# A minibinder against ribosomal-protein-alanine N-acetyltransferase

The surface that our binder covered on ribosomal-protein-alanine N-acetyltransferase was a patch of loops, a strand and the end of a helix, with aromatic rings lying among charged side chains. The binder, 81 residues long, met it with two helices. Every structure and binding effect here was computed, so each is a plausible estimate and none is a measurement.

Target sequence: MPDPRLRSLGPADLAILDALEQASQAQPGSRRQLAEVLADARRVVLGIEVEGRLVGQAVVARQPFDAELESIAVSPGWRRRGLAHRLLEAVIEQARAWGGERLLLEVRAGNVAALTLYRRAGWHEDGRRRGYYPPWPGEGRAEGRRGEEREDAVLMSRRL

Starting binder: NEYLNAQVRLIEKQLELLVEDLKSMNKKQKLAFIKAGQGFVKRRFKEIYKKLDEEGRKEAKKIQKGFEEFLKNVEEEVKKL

Co-folded model of the target and the binder:
Amino acid sequence: MPDPRLRSLGPADLAILDALEQASQAQPGSRRQLAEVLADARRVVLGIEVEGRLVGQAVVARQPFDAELESIAVSPGWRRRGLAHRLLEAVIEQARAWGGERLLLEVRAGNVAALTLYRRAGWHEDGRRRGYYPPWPGEGRAEGRRGEEREDAVLMSRRL
Amino acid sequence: NEYLNAQVRLIEKQLELLVEDLKSMNKKQKLAFIKAGQGFVKRRFKEIYKKLDEEGRKEAKKIQKGFEEFLKNVEEEVKKL
Repeated sequence: MPDPRLRSLGPADLAILDALEQASQAQPGSRRQLAEVLADARRVVLGIEVEGRLVGQAVVARQPFDAELESIAVSPGWRRRGLAHRLLEAVIEQARAWGGERLLLEVRAGNVAALTLYRRAGWHEDGRRRGYYPPWPGEGRAEGRRGEEREDAVLMSRRL
Repeated sequence: NEYLNAQVRLIEKQLELLVEDLKSMNKKQKLAFIKAGQGFVKRRFKEIYKKLDEEGRKEAKKIQKGFEEFLKNVEEEVKKL
């Protein structure tokens, strides 16, 4: 039962963050986008490591007097072990250290697991944006055609 | 007063971040950000007062005025641009 370790990631961590992004996200960000996030003074990228391997990450950004959780992911082989909750705790601590009032996020309406995690961690729903998320890419031309049903975003916040 | 001091440090941090963020903004954006900061100071002190006795509130009022004067000075500097 190895003890997970939390730390902030910097530009030197680009390669391992990119590898995690490819393994954990259905539509991973580009390496250039990840480099920009790692270099952005308004953002902190938190990593959770087990036995020296990066197995989860979260991106938290400061905004005027609030913070936003922009991304959170755990490697598929490491899910359902409380690591996402550990990352959320570190995100909350970072947002509190900035002195913000609320911690905001947006999540796909169909992502029941994430909604459950956030509600248990003290987030509540503020509203929705209709059709905010694109549909998953289909196979072939028919599956990728314009006009496929988009998914709503659930807007949530937590007091800090 | 440990509670008041901790809250003041958090407000100071937020205002430091505000000033840093202004560097990447045009004049209209800067003025909007400063107004948001003025509102933030008022909201934080409203909550802070609820947790202080009369002596602490007297101290907190002086500190609040200092933050408000700082933001007013920043606002005046931006208006001259």

The binder's first helix laid L10, K13, Q14, L17, L18 and D21 across target R42, R62, F65, W98 and G99. Its second brought F33, A36, F40 and R43 to target P64, F65 and E101. Each design was compared with the baseline, the best binder up to that point. Replacements always refer to binder residues.

## Design 1: L17->A

With L17->A, predicted binding was weaker. The leucine had rested against target R62, and alanine was probably too short to cover that long side chain. The model could not place this variant reliably.

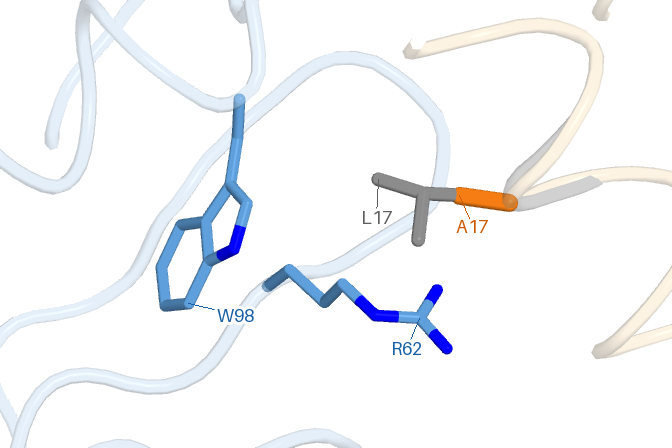
L17->A overlaid on the baseline pose near target R62 and W98, with the old side chain gray, the new one orange and target residues blue. Throughout, dashed lines are the polar contacts of just the one model drawn; a bond that most other predictions lack is treated as absent in the text.

## Design 2: Q14->L

Q14->L left predicted binding about the same. Glutamine had touched target F65, W98 and G99 and hydrogen-bonded to the W98 backbone, whereas leucine lay against P64. Binder L17 and F33 gained contacts, but binder D21 lost its salt bridge to target R62. Gains and losses may have cancelled, and the baseline stayed.

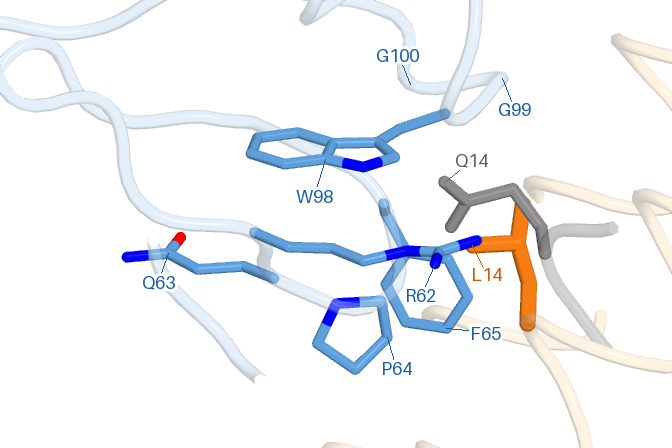
Q14->L with target R62, P64, F65 and W98.

## Design 3: Q14->W

Predicted binding weakened with Q14->W. No dependable pose emerged, but the bulky ring plausibly could not fit where glutamine had sat, between target F65 and W98.

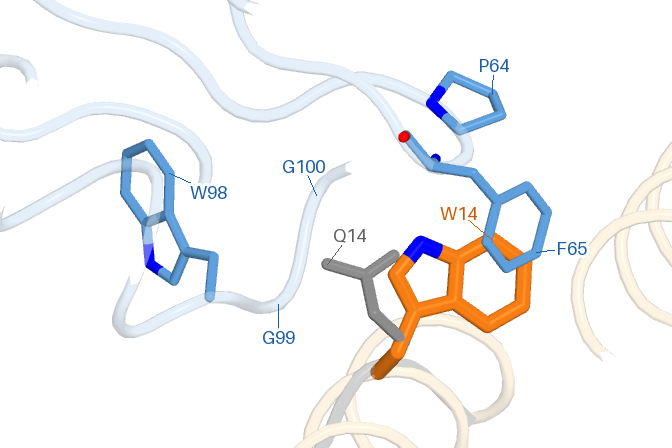
Q14->W overlaid on the baseline pose beside target P64, F65 and W98.

## Design 4: L18->N

L18->N gave weaker predicted binding, with an uncertain pose. Leucine had offered a nonpolar surface to the ring of target F65, a role that polar asparagine presumably filled poorly.

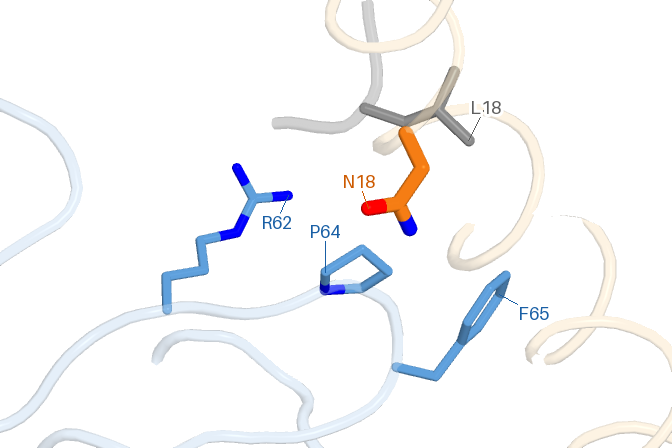
L18->N with target R62, P64 and F65.

## Design 5: R44->Y

For R44->Y, predicted binding was weaker and the placement doubtful. The arginine had only grazed target E101, so its contacts explained little, though a positive charge near that glutamate may have helped.

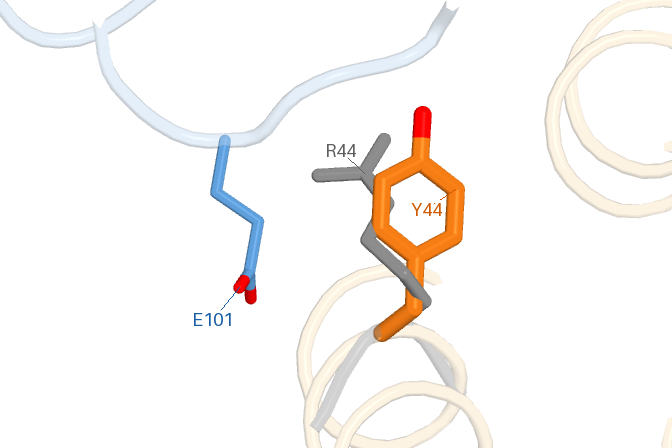
R44->Y overlaid on the baseline pose near target E101.

## Design 6: Q14->L/D21->W

Together, Q14->L/D21->W weakened predicted binding and left the pose unresolved. Since Q14->L alone had been neutral, suspicion fell on the tryptophan, which removed the aspartate that had paired with target R42 and R62.

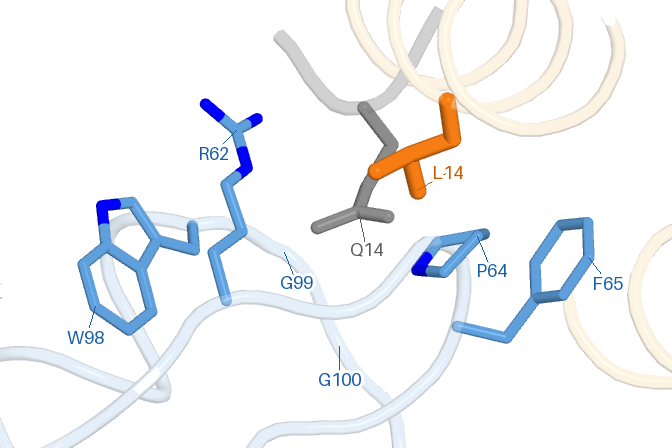
The Q14->L replacement of this pair, with target R62, P64, F65 and W98.

## Design 7: Q14->D

Q14->D made predicted binding much stronger. Aspartate gave up the hydrogen bond to target W98, formed a salt bridge with R62 and sat against P64 and F65. Binder L10 shifted from target G99 to W98 and gained a backbone hydrogen bond with R62, while binder K13 also met R62 and binder D21 released it. A short acidic side chain seemed to reorganize the interface around this arginine. This design became the baseline.

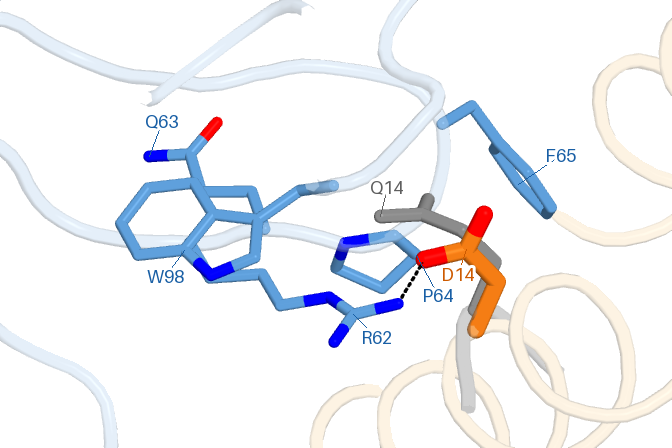
Q14->D, with the old binder overlaid on the new pose, among target R62, P64, F65 and W98.

## Design 8: F40->Y

Predicted binding was much weaker after F40->Y. Phenylalanine had lain against target F65 and E101, and tyrosine added only a hydroxyl. Perhaps this arrangement could not accommodate it, but without a trustworthy pose the cause stayed unclear.

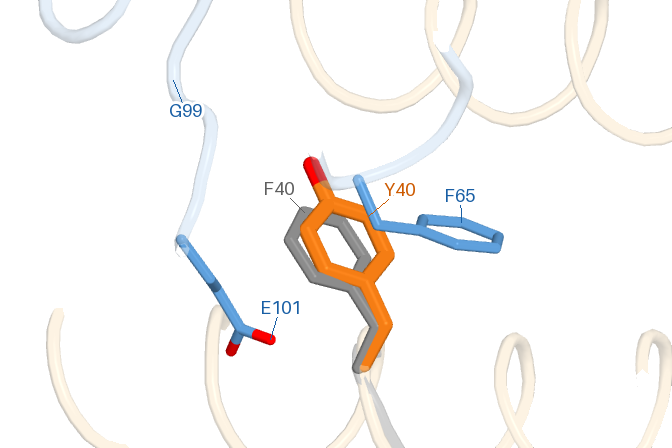
F40->Y overlaid on the baseline pose near target F65, G99 and E101.

## Design 9: L10->P/F40->Y

L10->P/F40->Y yielded weaker predicted binding. Tyrosine kept the old ring's contacts and hydrogen-bonded to the backbone of target G99, and binder D14 gained a hydrogen bond to the F65 backbone. However, proline lost leucine's contact with target W98, and binder L18 left target P64. The added hydrogen bonds apparently did not compensate.

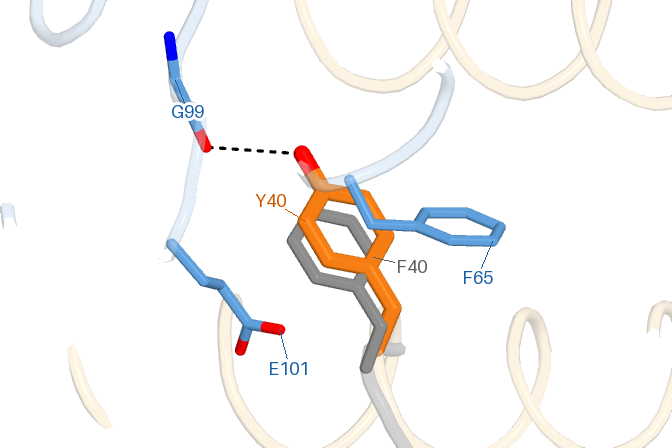
The F40->Y replacement of this pair, with target F65, G99 and E101.

## Design 10: L10->P

On its own, L10->P made no real difference to predicted binding. The backbone hydrogen bond with target R62 survived, the W98 contact went, and binder D14 again bonded to the target F65 backbone. This pointed to tyrosine as the likelier liability in the previous pair. The baseline kept L10.

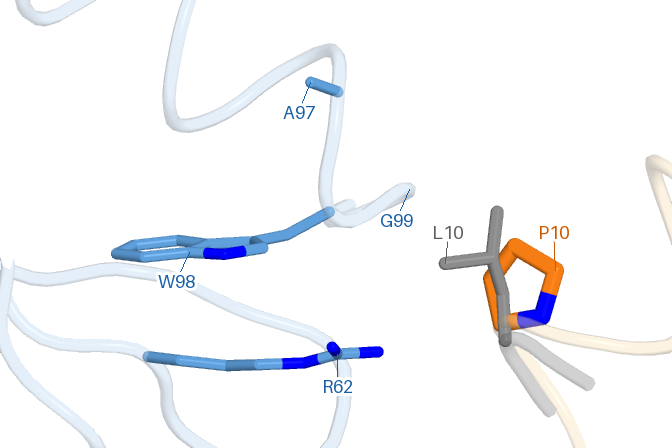
L10->P with target R62, A97, W98 and G99.

## Design 11: L10->R

L10->R weakened predicted binding. Arginine merely brushed target R62, A97, W98 and G99, losing both the backbone hydrogen bond and the close fit against W98. Its positive charge may have been unwelcome beside R62.

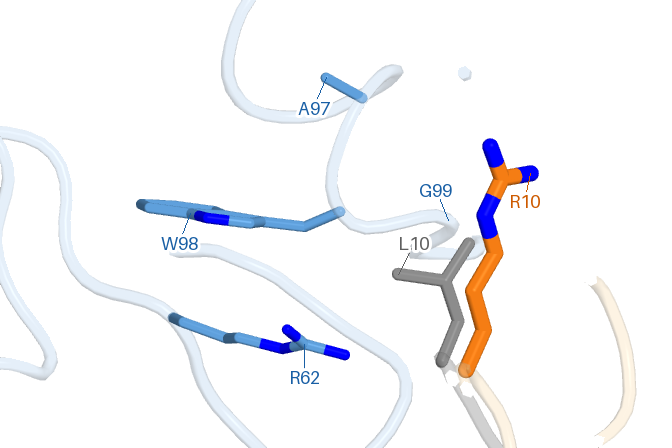
L10->R with target R62, A97, W98 and G99.

## Design 12: D14->E

D14->E left predicted binding far weaker, with no reliable pose. The charge was unchanged, so length was the likely problem: an extra methylene could have prevented the carboxylate from pairing with target R62 while nestling against P64 and F65.

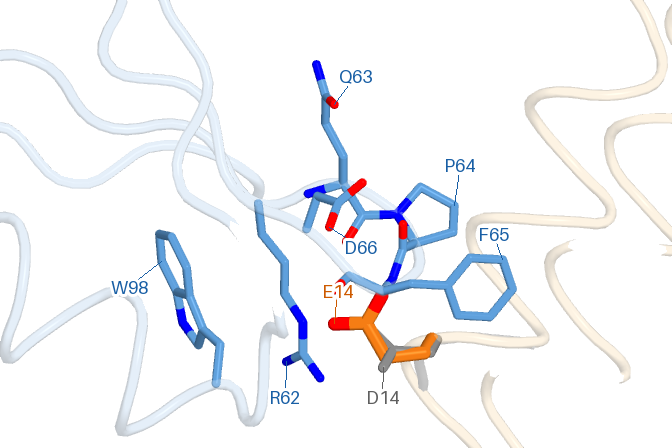
D14->E overlaid on the baseline pose among target R62, P64, F65 and W98.

## Design 13: R43->S

With R43->S, predicted binding became much weaker and the pose uncertain. Arginine had formed a salt bridge with target E101, and serine had neither the charge nor the reach to do so.

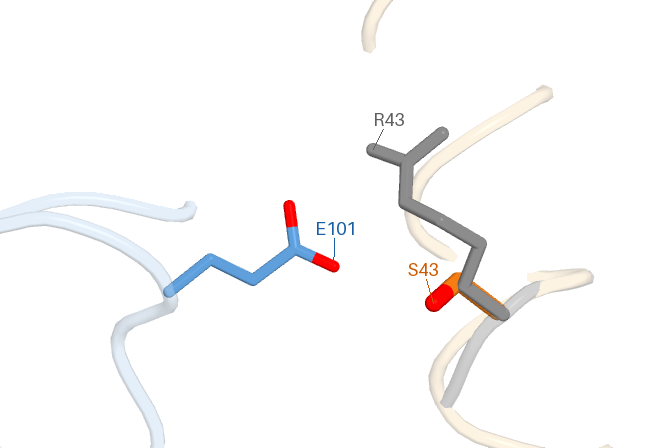
R43->S overlaid on the baseline pose opposite target E101.

## Design 14: K13->P/R43->H

Much weaker predicted binding followed K13->P/R43->H, and the model found no convincing placement. Proline removed the lysine lying against target R62 and risked bending the helix. Histidine, shorter and mostly neutral, was a poor substitute in the salt bridge to target E101. Either could have been responsible.

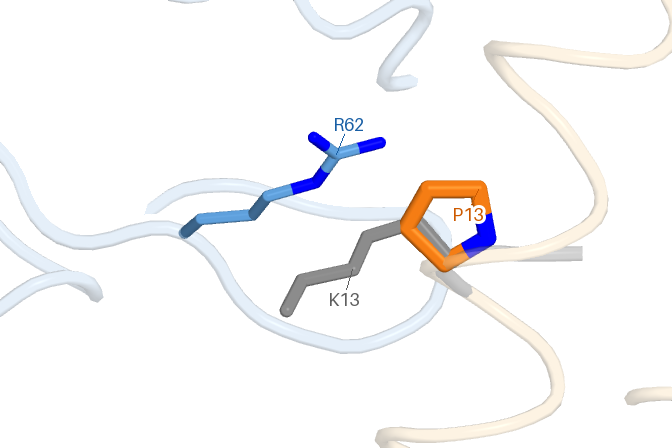
The K13->P replacement of this pair, with target R62.

## Design 15: D14->N/F40->Y

D14->N/F40->Y strengthened predicted binding. Asparagine traded the salt bridge for hydrogen bonds to target R62 and the backbones of P64 and W98; unlike a carboxylate, its amide could donate as well as accept. Tyrosine bonded to the target G99 backbone while staying against F65 and E101. Binder A36 gained contact with target F65, and binder L10 lost its backbone bond with target R62.

Tyrosine had been unfavorable alongside D14, so its effect may have depended on its neighbor, but asparagine was never tried alone. Both replacements entered the baseline.

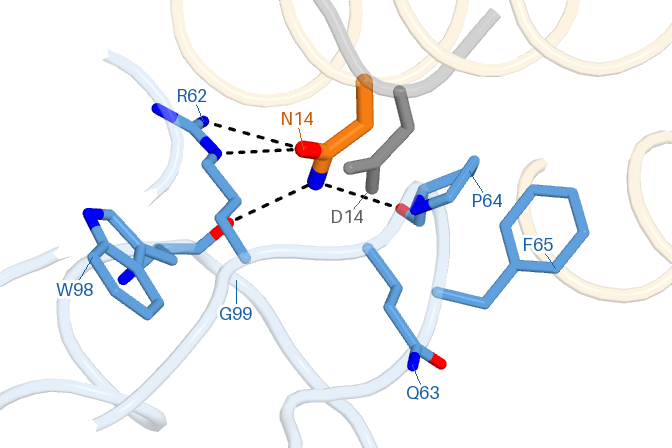
The D14->N replacement of this pair, with target R62, P64, F65 and W98.

## Design 16: L17->Q

Predicted binding was far weaker with L17->Q, which could not be placed with confidence. Leucine had by now been touching target R42, R62 and P64. Glutamine, like alanine earlier, probably offered too little nonpolar surface for the proline and the arginines' hydrocarbon stems.

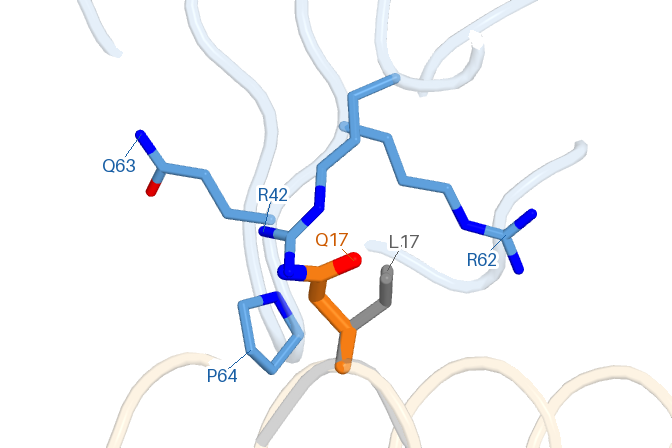
L17->Q overlaid on the baseline pose near target R42, R62 and P64.

## Design 17: L10->P

On this baseline, L10->P gave stronger predicted binding. Proline rested against target W98 just as leucine had, so the contacts did not explain the gain. A replacement that had been neutral alongside binder D14 and F40 helped alongside N14 and Y40, and it was kept.

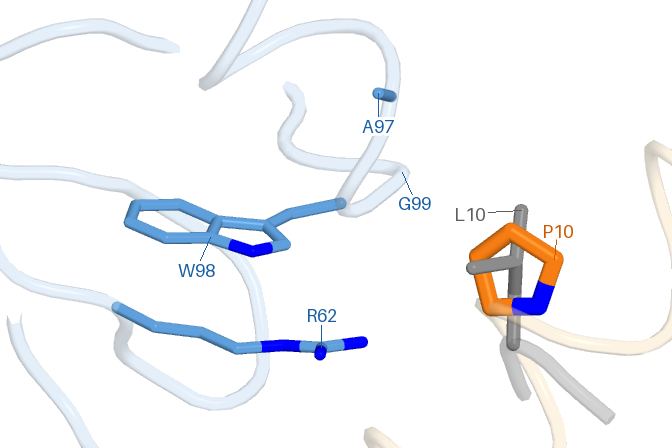
L10->P with target R62, A97, W98 and G99.

## What this target wants from a binder

The best design carried L10->P/Q14->N/F40->Y relative to the start. Its predicted binding was much stronger, and its interface was modelled with confidence.

Final binder: NEYLNAQVRPIEKNLELLVEDLKSMNKKQKLAFIKAGQGYVKRRFKEIYKKLDEEGRKEAKKIQKGFEEFLKNVEEEVKKL

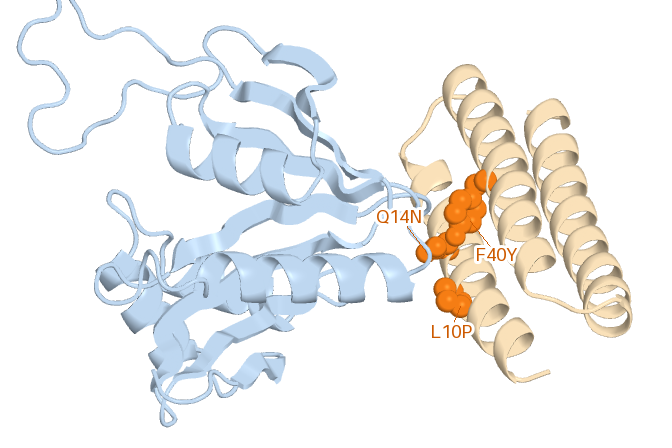
The whole final complex, with the target pale blue, the binder pale orange and side chains that differ from the start shown as orange spheres.

The predictions favored a short polar side chain at binder position 14, where it could engage target R62: aspartate, or asparagine together with Y40. They favored leucines at 17 and 18, covering target R42, R62, P64 and F65, with binder F33 and A36 also meeting F65. Complementary charges flanked this center, binder D21 facing target R42, and binder R43 facing target E101. Position 40 held an aromatic ring against target F65, and position 10 suited proline or leucine beside target W98.

The predictions disfavored tryptophan or glutamate at 14, alanine or glutamine at 17, asparagine at 18, arginine at 10, and giving up R43, R44 or, probably, D21. Tyrosine at 40 was disfavored while aspartate occupied 14, so those positions were best chosen together.